Antibody variants against a Clan AA aspartic protease

A phenylalanine on one of the target's loops marked this site, touched by both chains of the starting antibody Fv. The target was a Clan AA aspartic protease from Planctomycetota.

Target sequence: MNGNVDDSNRALLEVGVRAKFRDDSASVIAWVDTAFDGHFVFSSKLIRDLELETLVETEAVLADGTKVTLETFVAYLDWFGELIPVQVVANEGKFPLLGTALLEKCKLTVDYVSKTVVVDSVG

Starting design: VH: EVQLVESGAEVKKPGSSVKVSCKASGYRFNRGVIHWVRQAPGQGLEWMGGIILFVDLTYYAQKFQGRVTITADESTSTAYMELSSLRSEDTAVYYCARFYLINDTPKAVWGQGTTVTVSS VL: QSALTQPASVSGSLGQSVTISCTGTSSDFGDDKYISWYQQHPGKAPNLMIYESTRASGVSNRFSGSKSGNTASLTISGLQAEDEADYYCSSDNNGRKYVFGGGTKLTVL

Predicted structure:
């Protein structure tokens, strides 16, 4: 899987995401965030546009120690040929994030000279 | 090769519980879905529930809610189905199964089945 | 819970075609529901044959699936002796919740 580093030095991947098995996949440009241990963070607008189904409310702890409840959604990701169910967390106004849960047993290579991103599934 | 291997046959008394295991191999277990389907002698297939590990979600058929518990252990790649308050009509073969799509091609893998006999 | 309705049995002669029906509610056939067909020989686990209109890997093109309204159909052409088995339909919500039909015994004459 190949992506690019943009002019703001974000490591970007284009992924296919759908709300239902019957749907065609929509293209989503996601920023690889190695500090995020989940699957995806999408804006509320993107979640509505994709028509994602609500899963559960998830408790999160903010940087100041405050506990909040976050809504989570289910999407289906085209990932190395398999359609897999993934969790999406809503965060208003944020660029789509791709977390390390999706990178398990993958090799991520980001080259800031050539501006390339490569993700290899290593089994 | 995706494979599902279930625990051995069990004989149980009414009112007890049974826990069937399903050890998975050949795929990324934490990204998969495991379903439990039973079949009483001479009867049809009956879906009991399933677990979607990657989104931390468990579903139960309404008929079994309150009696069935489905869990998984990612470190051993093993799913479990526990059925409590057993009755004679729970005598059946219990299958674990994985249903999935590869390049939009449907695939299914079933365990070999676990026979549970409930008798006095 | 409602089960999908299938005829208890169907029969056909070698080389002929048969159709097995599967009927449910509008909920069983909604836009978020997918119809599958399984074949089961005695003493064995079921095998996936059809998901909607797509054959599973290794399934002969003699098997085809279709649906219209709240009814799905499995058609088997060119009947062979090994097609004698029990057949089940199912309805699922994107691989999450399932309901099965009562099953149909196919006898090849």
């Amino acid at each position: 899987m190949n992506g690019n580093v943009d002019d703001s030095n974000r490591a970007l991947l284009e992924v296919g995401v759908r709300a239902k098995f019957r749907d065609d996949s929509a293209s989503v440009i996601a920023w690889v965030d190695t500090a995020f241990d989940g699957h995806f963070v999408f804006s509320s607008k993107l979640i509505r546009d994709l028509e994602l189904e609500t899963l559960v409310e998830t408790e999160a702890v903010l940087a100041d120690g405050t506990k909040v409840t976050l809504e989570t959604f289910v999407a289906y990701l085209d990932w190395f040929g398999e359609l897999i169910p993934v969790q999406v967390v809503a965060n208003e106004g944020k660029f789509p994030l791709l977390g390390t849960a999706l990178l398990e047993k993958c090799k991520l290579t980001v080259d800031y000279v050539s501006k390339t991103v490569v993700v290899d599934s290593v089994g | 090769e995706v494979q599902l291997v279930e625990s051995g046959a069990e004989v149980k008394k009414p009112g007890s519980s049974v826990k069937v295991s399903c050890k998975a191999s050949g795929y990324r277990f934490n990204r998969g879905v495991i379903h439990w389907v039973r079949q009483a002698p001479g009867q049809g297939l009956e879906w009991m529930g399933g677990i979607i590990l990657f989104v931390d979600l468990t579903y139960y058929a309404q008929k079994f809610q309150g009696r069935v518990t489905i869990t998984a252990d990612e470190s051993t790649s093993t799913a479990y189905m526990e059925l409590s308050s057993l009755r004679s009509e729970d005598t059946a073969v219990y299958y674990c199964a994985r249903f999935y799509l590869i390049n939009d091609t449907p695939k299914a893998v079933w365990g070999q089945g676990t026979t549970v006999t409930v008798s006095s | 819970q409602s089960a999908l309705t299938q005829p208890a049995s169907v029969s056909g002669s070698l080389g002929q075609s048969v159709t097995i029906s599967c009927t449910g509610t509008s909920s069983d056939f909604g836009d978020d529901k997918y119809i599958s067909w399984y074949q089961q020989h005695p003493g064995k686990a079921p095998n996936l044959m059809i998901y909607e209109s797509t054959r599973a890997s290794g399934v002969s093109n003699r098997f085809s699936g279709s649906k219209s309204g709240n009814t799905a159909s499995l058609t088997i052409s060119g009947l062979q002796a090994e097609d004698e088995a029990d057949y089940y339909c199912s309805s699922d919500n994107n691989g999450r919740k399932y309901v099965f039909g009562g099953g149909t015994k196919l006898t090849v004459l």

Every structure and every verdict on binding here was computed, not measured. Residues are numbered sequentially along each chain, rather than by an antibody scheme.

1. We began with heavy-chain Y100V, in CDR-H3, which was predicted to bind about as well as the start. The tyrosine had only grazed target Glu82, whereas valine rested against it. That closer contact brought no clear benefit, so the start remained our working design.

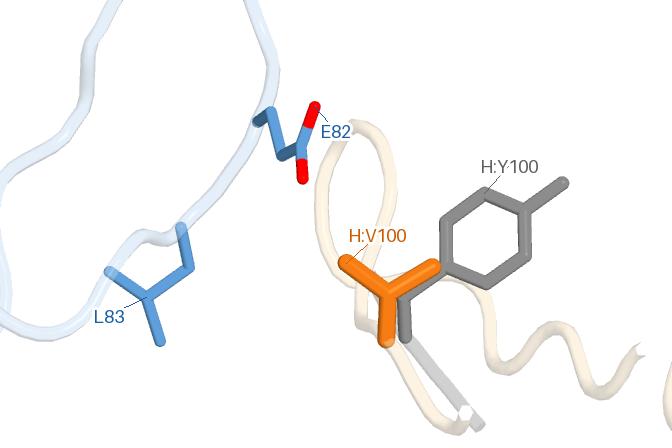
Heavy-chain Y100V, with the old side chain in gray, the new one in orange, and target Glu82 and Leu83 in blue. Dashes in these pictures mark polar contacts in a single prediction; the description keeps to bonds found in a majority of the models.

2. With heavy-chain F54Y, in CDR-H2, the complex was expected to form about as readily. Both rings lay against target His39, Ile84, Val86 and Leu102. Tyrosine gained a hydrogen bond to the target's Ala101 backbone but lost the one from its own backbone to His39, perhaps an even trade. Phenylalanine stayed.

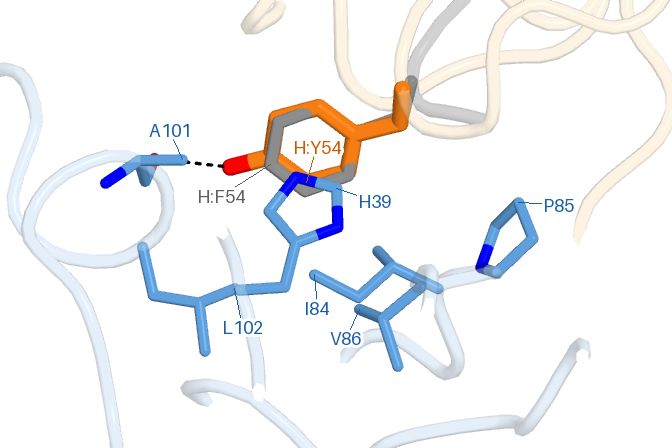
Heavy-chain F54Y among target His39, Ile84, Val86, Ala101 and Leu102.

3. After heavy-chain D104E, in CDR-H3, modelled binding moved neither up nor down. Either acid formed a salt bridge with target Arg18, although the longer glutamate also approached the like charge of target Asp78. The extra reach apparently offered nothing, and aspartate remained.

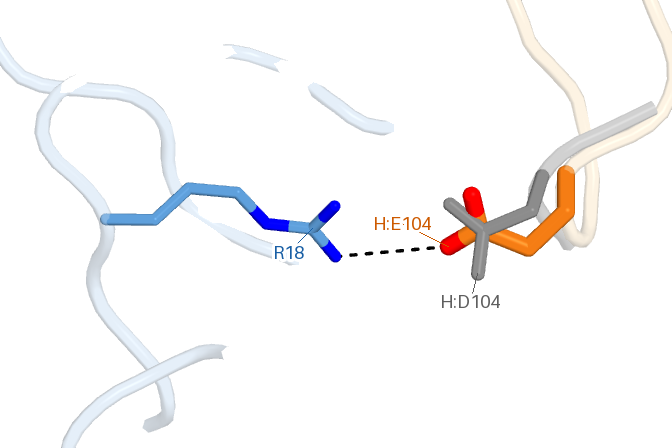
Heavy-chain D104E beside target Arg18.

4. Versus the working design, heavy-chain I52M, in CDR-H2, was predicted to bind better. Methionine, like isoleucine, leaned on target Pro85, and its flexible, unbranched chain may have let the Fv settle differently. Light-chain Tyr51 and Thr54 picked up contacts with target Arg22, and the light-chain Asn94 backbone bonded to target Tyr76, while heavy-chain Phe54 lost its hydrogen bond to target His39. This swap was carried forward.

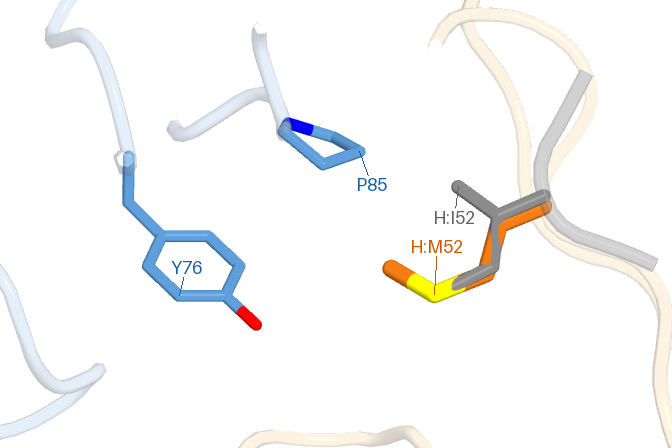
Heavy-chain I52M with target Tyr76 and Pro85.

5. With light-chain R96M, in CDR-L3, the complex was expected to form less readily. Arginine had made a salt bridge to target Glu53, a hydrogen bond to Tyr76 and a contact with Val74. Methionine, long but uncharged, held no lasting contact, suggesting that the charged tip anchored this side chain. The mutant was set aside.

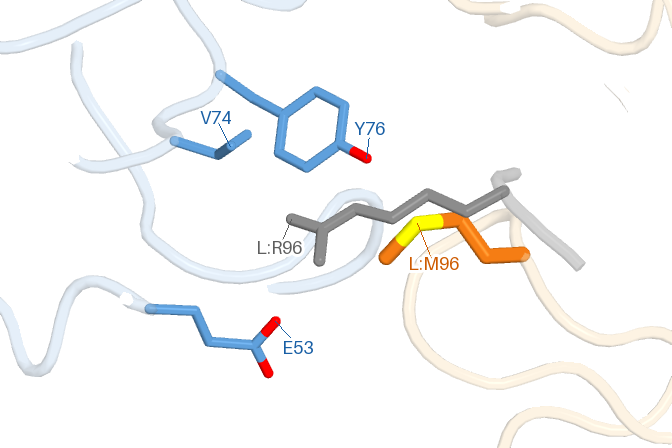
Light-chain R96M near target Glu53, Val74 and Tyr76.

6. After light-chain R96F, computed binding moved downward relative to the working design. Phenylalanine found no stable partner either, even with target Val74 and Tyr76 on offer. Neither hydrophobic replacement had made up for arginine's polar bonds, so arginine stayed.

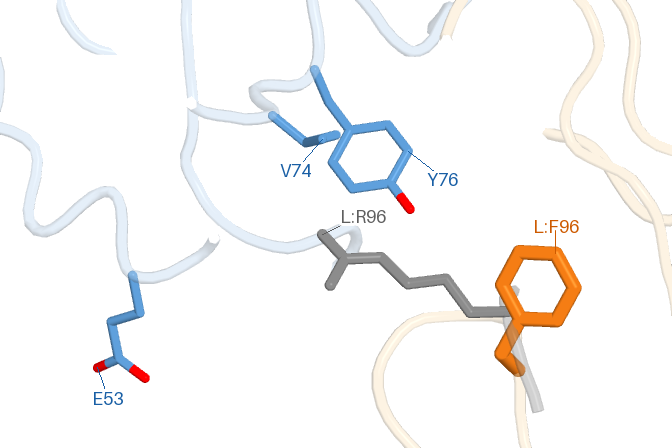
Light-chain R96F near target Glu53, Val74 and Tyr76.

7. Heavy-chain N30K, in CDR-H1, was predicted to bind better than the working design. Asparagine had hydrogen-bonded to target Glu104, while lysine only brushed it in this structure, so the direct contacts did not explain the gain. Longer-range attraction between the opposite charges may have helped. The swap joined I52M in the working design.

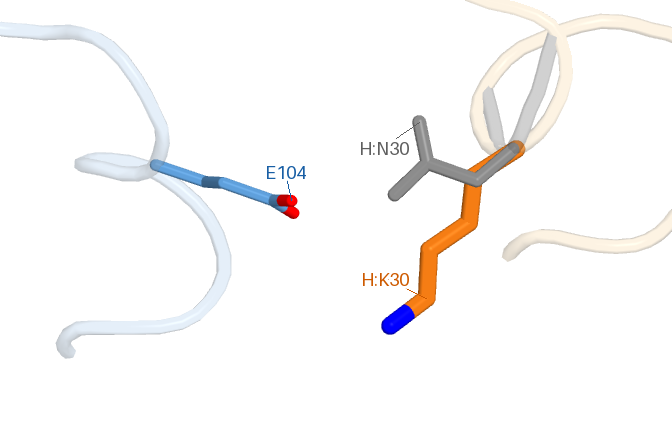
Heavy-chain N30K beside target Glu104.

8. Next door, with heavy-chain R31K, the complex was expected to form about as readily. Arginine had hydrogen-bonded to the backbone of target Leu102 and Glu104; lysine lay against target Ile84 instead. The charge was preserved, and the new packing may have offset the lost bonds. Arginine was retained.

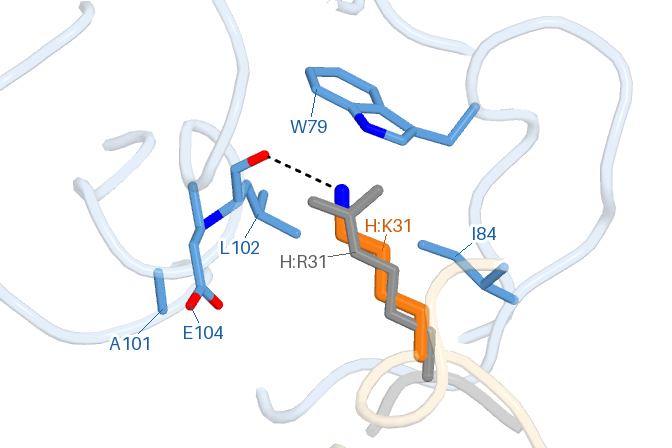
Heavy-chain R31K with target Ile84, Leu102 and Glu104.

9. After heavy-chain F54W, modelled binding fell. Tryptophan kept phenylalanine's contacts with target His39, Ile84, Val86 and Leu102, reached Ala101, and hydrogen-bonded to His39. Those additions did not account for a decline, though the larger ring may have fitted the patch awkwardly. The working design was unchanged.

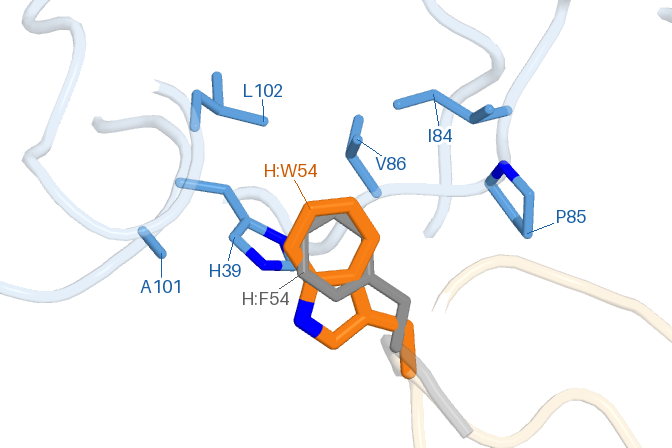
Heavy-chain F54W among target His39, Ile84, Val86, Ala101 and Leu102.

10. Heavy-chain F54L was predicted to bind far worse than the working design. Leucine still met target His39 and Ile84 but no longer reached Val86 or Leu102. Taken with the tyrosine and tryptophan mutants, this suggested that a single flat, six-membered ring best spanned this largely hydrophobic patch. Phenylalanine kept its place.

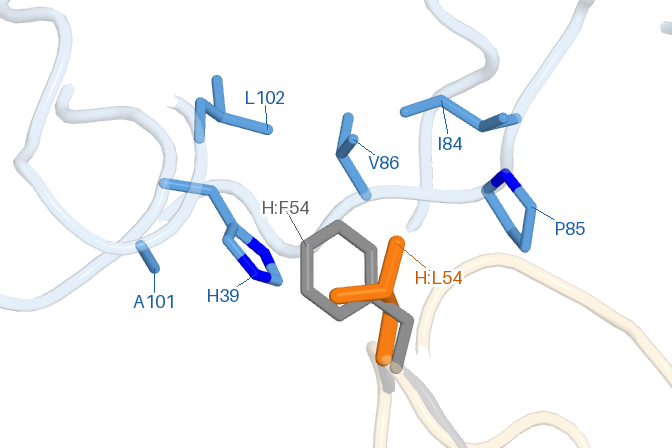
Heavy-chain F54L among target His39, Ile84, Val86 and Leu102.

11. With light-chain D31R, in CDR-L1, the complex was expected to form about as readily. Aspartate had scarcely reached target Lys20. Arginine made a salt bridge to target Glu51 but brought its positive charge near Lys20, so attraction and repulsion may have cancelled. The swap was not kept.

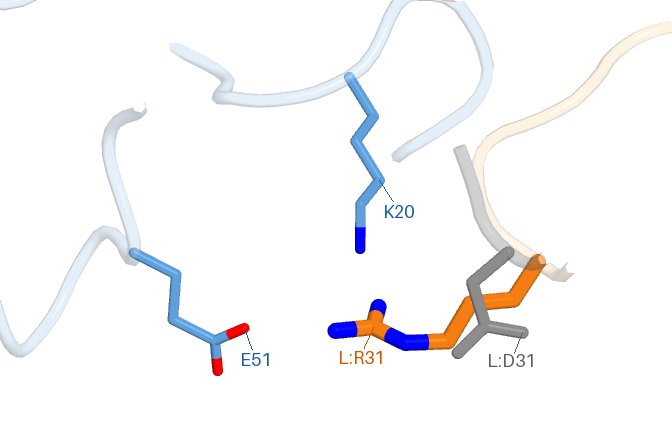
Light-chain D31R with target Lys20 and Glu51.

12. After light-chain N94R, in CDR-L3, computed binding dropped sharply. Asparagine had nestled among target Lys20, Phe21 and Tyr76, hydrogen-bonding to the Phe21 backbone. Arginine gained a salt bridge to target Glu53, but gave up that hydrogen bond and the packing against both rings, and sat close to the positive Lys20. The small amide's fit was probably worth more than the new charge pair. Asparagine stayed.

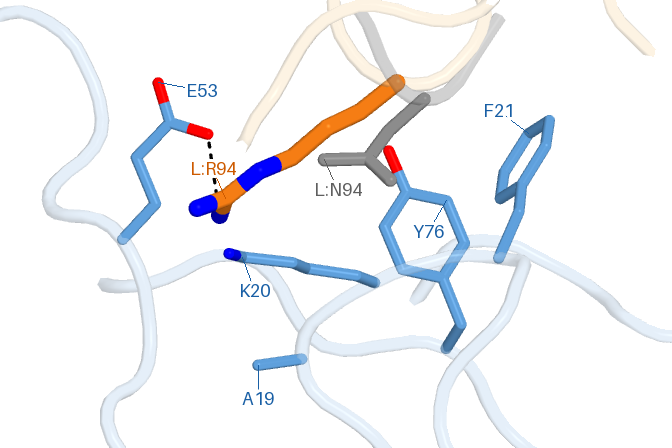
Light-chain N94R among target Lys20, Phe21, Glu53 and Tyr76.

13. Light-chain Y34T, in CDR-L1, was predicted to bind about as well as the working design. Tyrosine had lain against target Phe21 and Arg22, whereas threonine only skimmed Arg22, and neighbouring packing on both was lost too. However, the backbones of light-chain Gly30, Asp31 and Lys33 now hydrogen-bonded to Arg22, which may have compensated. Tyrosine remained.

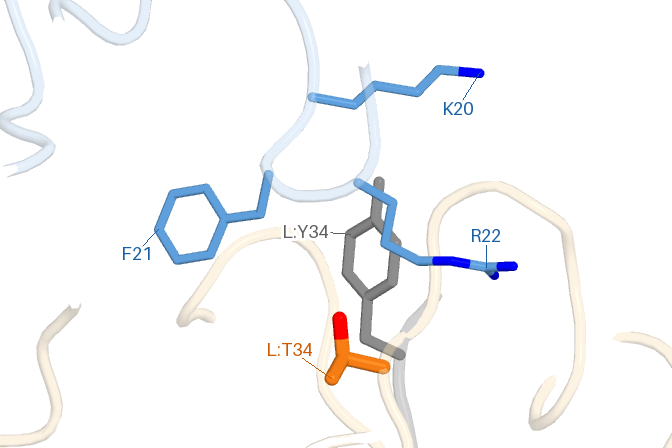
Light-chain Y34T beside target Lys20, Phe21 and Arg22.

14. With heavy-chain D104K, the complex was expected to form less readily. The salt bridge to target Arg18 vanished, lysine found no lasting partner, and heavy-chain Ile102 came away from target Glu82. Since glutamate had been tolerated here, negative charge seemed to be what counted. The mutant was dropped.

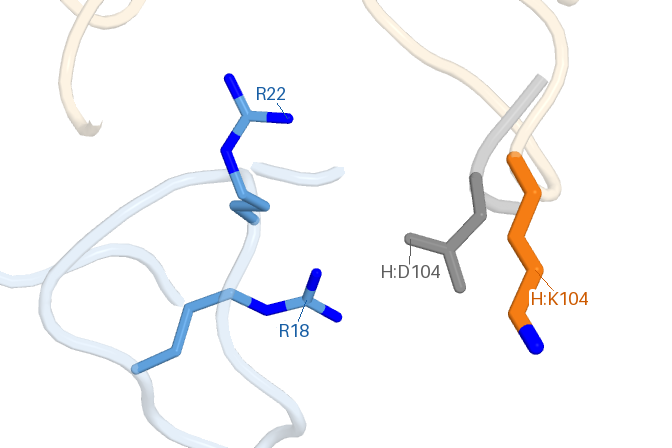
Heavy-chain D104K with target Arg18 and Arg22.

15. After heavy-chain R28I, in CDR-H1, modelled binding moved upward. Arginine had hydrogen-bonded to target Ser121 and the backbone of Glu104 and Lys105; isoleucine kept only the packing against Lys105. Lost bonds would hardly explain a gain, but an uncharged side chain may have been a better neighbour for that lysine. This swap entered the working design.

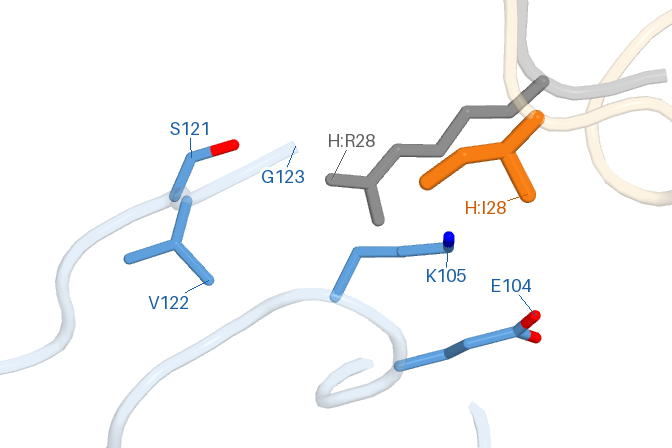
Heavy-chain R28I near target Glu104, Lys105 and Ser121.

16. Heavy-chain L101N, in CDR-H3, was predicted to bind worse than the working design. Asparagine preserved the backbone pairing and packing with target Leu83 but lost leucine's contact with target Phe21, as did light-chain Tyr34. A polar amide was presumably a poor substitute for hydrocarbon beside that ring. Leucine stayed.

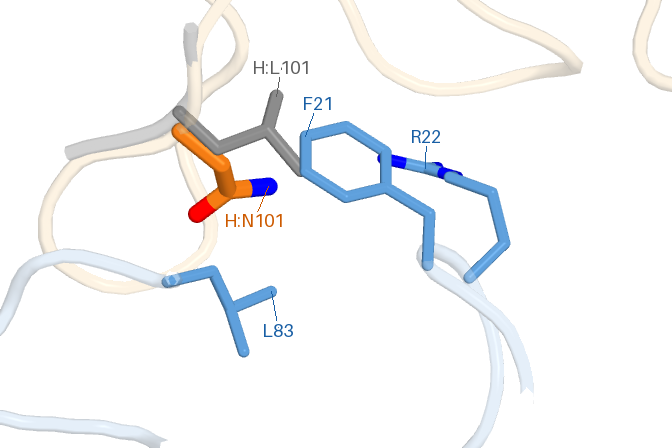
Heavy-chain L101N with target Phe21, Arg22 and Leu83.

The best design overall carried heavy-chain R28I/N30K/I52M and an unchanged light chain. It was predicted to bind far better than the start, with a confidently modelled interface in which heavy-chain Lys30 formed a salt bridge to target Glu104.

Final design: VH: EVQLVESGAEVKKPGSSVKVSCKASGYIFKRGVIHWVRQAPGQGLEWMGGIMLFVDLTYYAQKFQGRVTITADESTSTAYMELSSLRSEDTAVYYCARFYLINDTPKAVWGQGTTVTVSS VL: QSALTQPASVSGSLGQSVTISCTGTSSDFGDDKYISWYQQHPGKAPNLMIYESTRASGVSNRFSGSKSGNTASLTISGLQAEDEADYYCSSDNNGRKYVFGGGTKLTVL

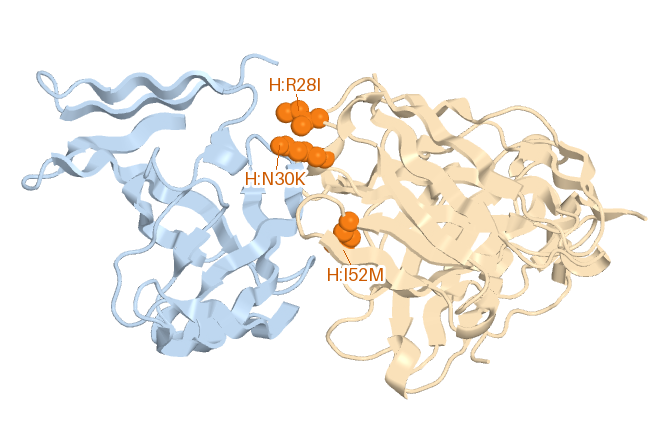
The whole final complex, with the target in pale blue, the binder in pale orange and side chains that differ from the start as orange spheres.

So what did this target want from a binder? The predictions favored phenylalanine or tyrosine at heavy-chain 54, across target His39, Ile84, Val86 and Leu102. Around target Phe21, they favored a hydrophobic leucine at heavy-chain 101 and a compact, hydrogen-bonding asparagine at light-chain 94. They also favored matched charges: an acid at heavy-chain 104 for target Arg18, arginine at light-chain 96 for target Glu53, and lysine at heavy-chain 30 for target Glu104. Methionine at heavy-chain 52 and isoleucine at heavy-chain 28 supplied the preferred packing against target Pro85 and Lys105.

Heavy-chain 31 and 100 and light-chain 31 and 34 tolerated the swaps tried. The predictions argued most strongly against leucine at heavy-chain 54 and arginine at light-chain 94, and also against tryptophan at heavy-chain 54, asparagine at heavy-chain 101, a reversed charge at heavy-chain 104 and hydrophobic replacements at light-chain 96.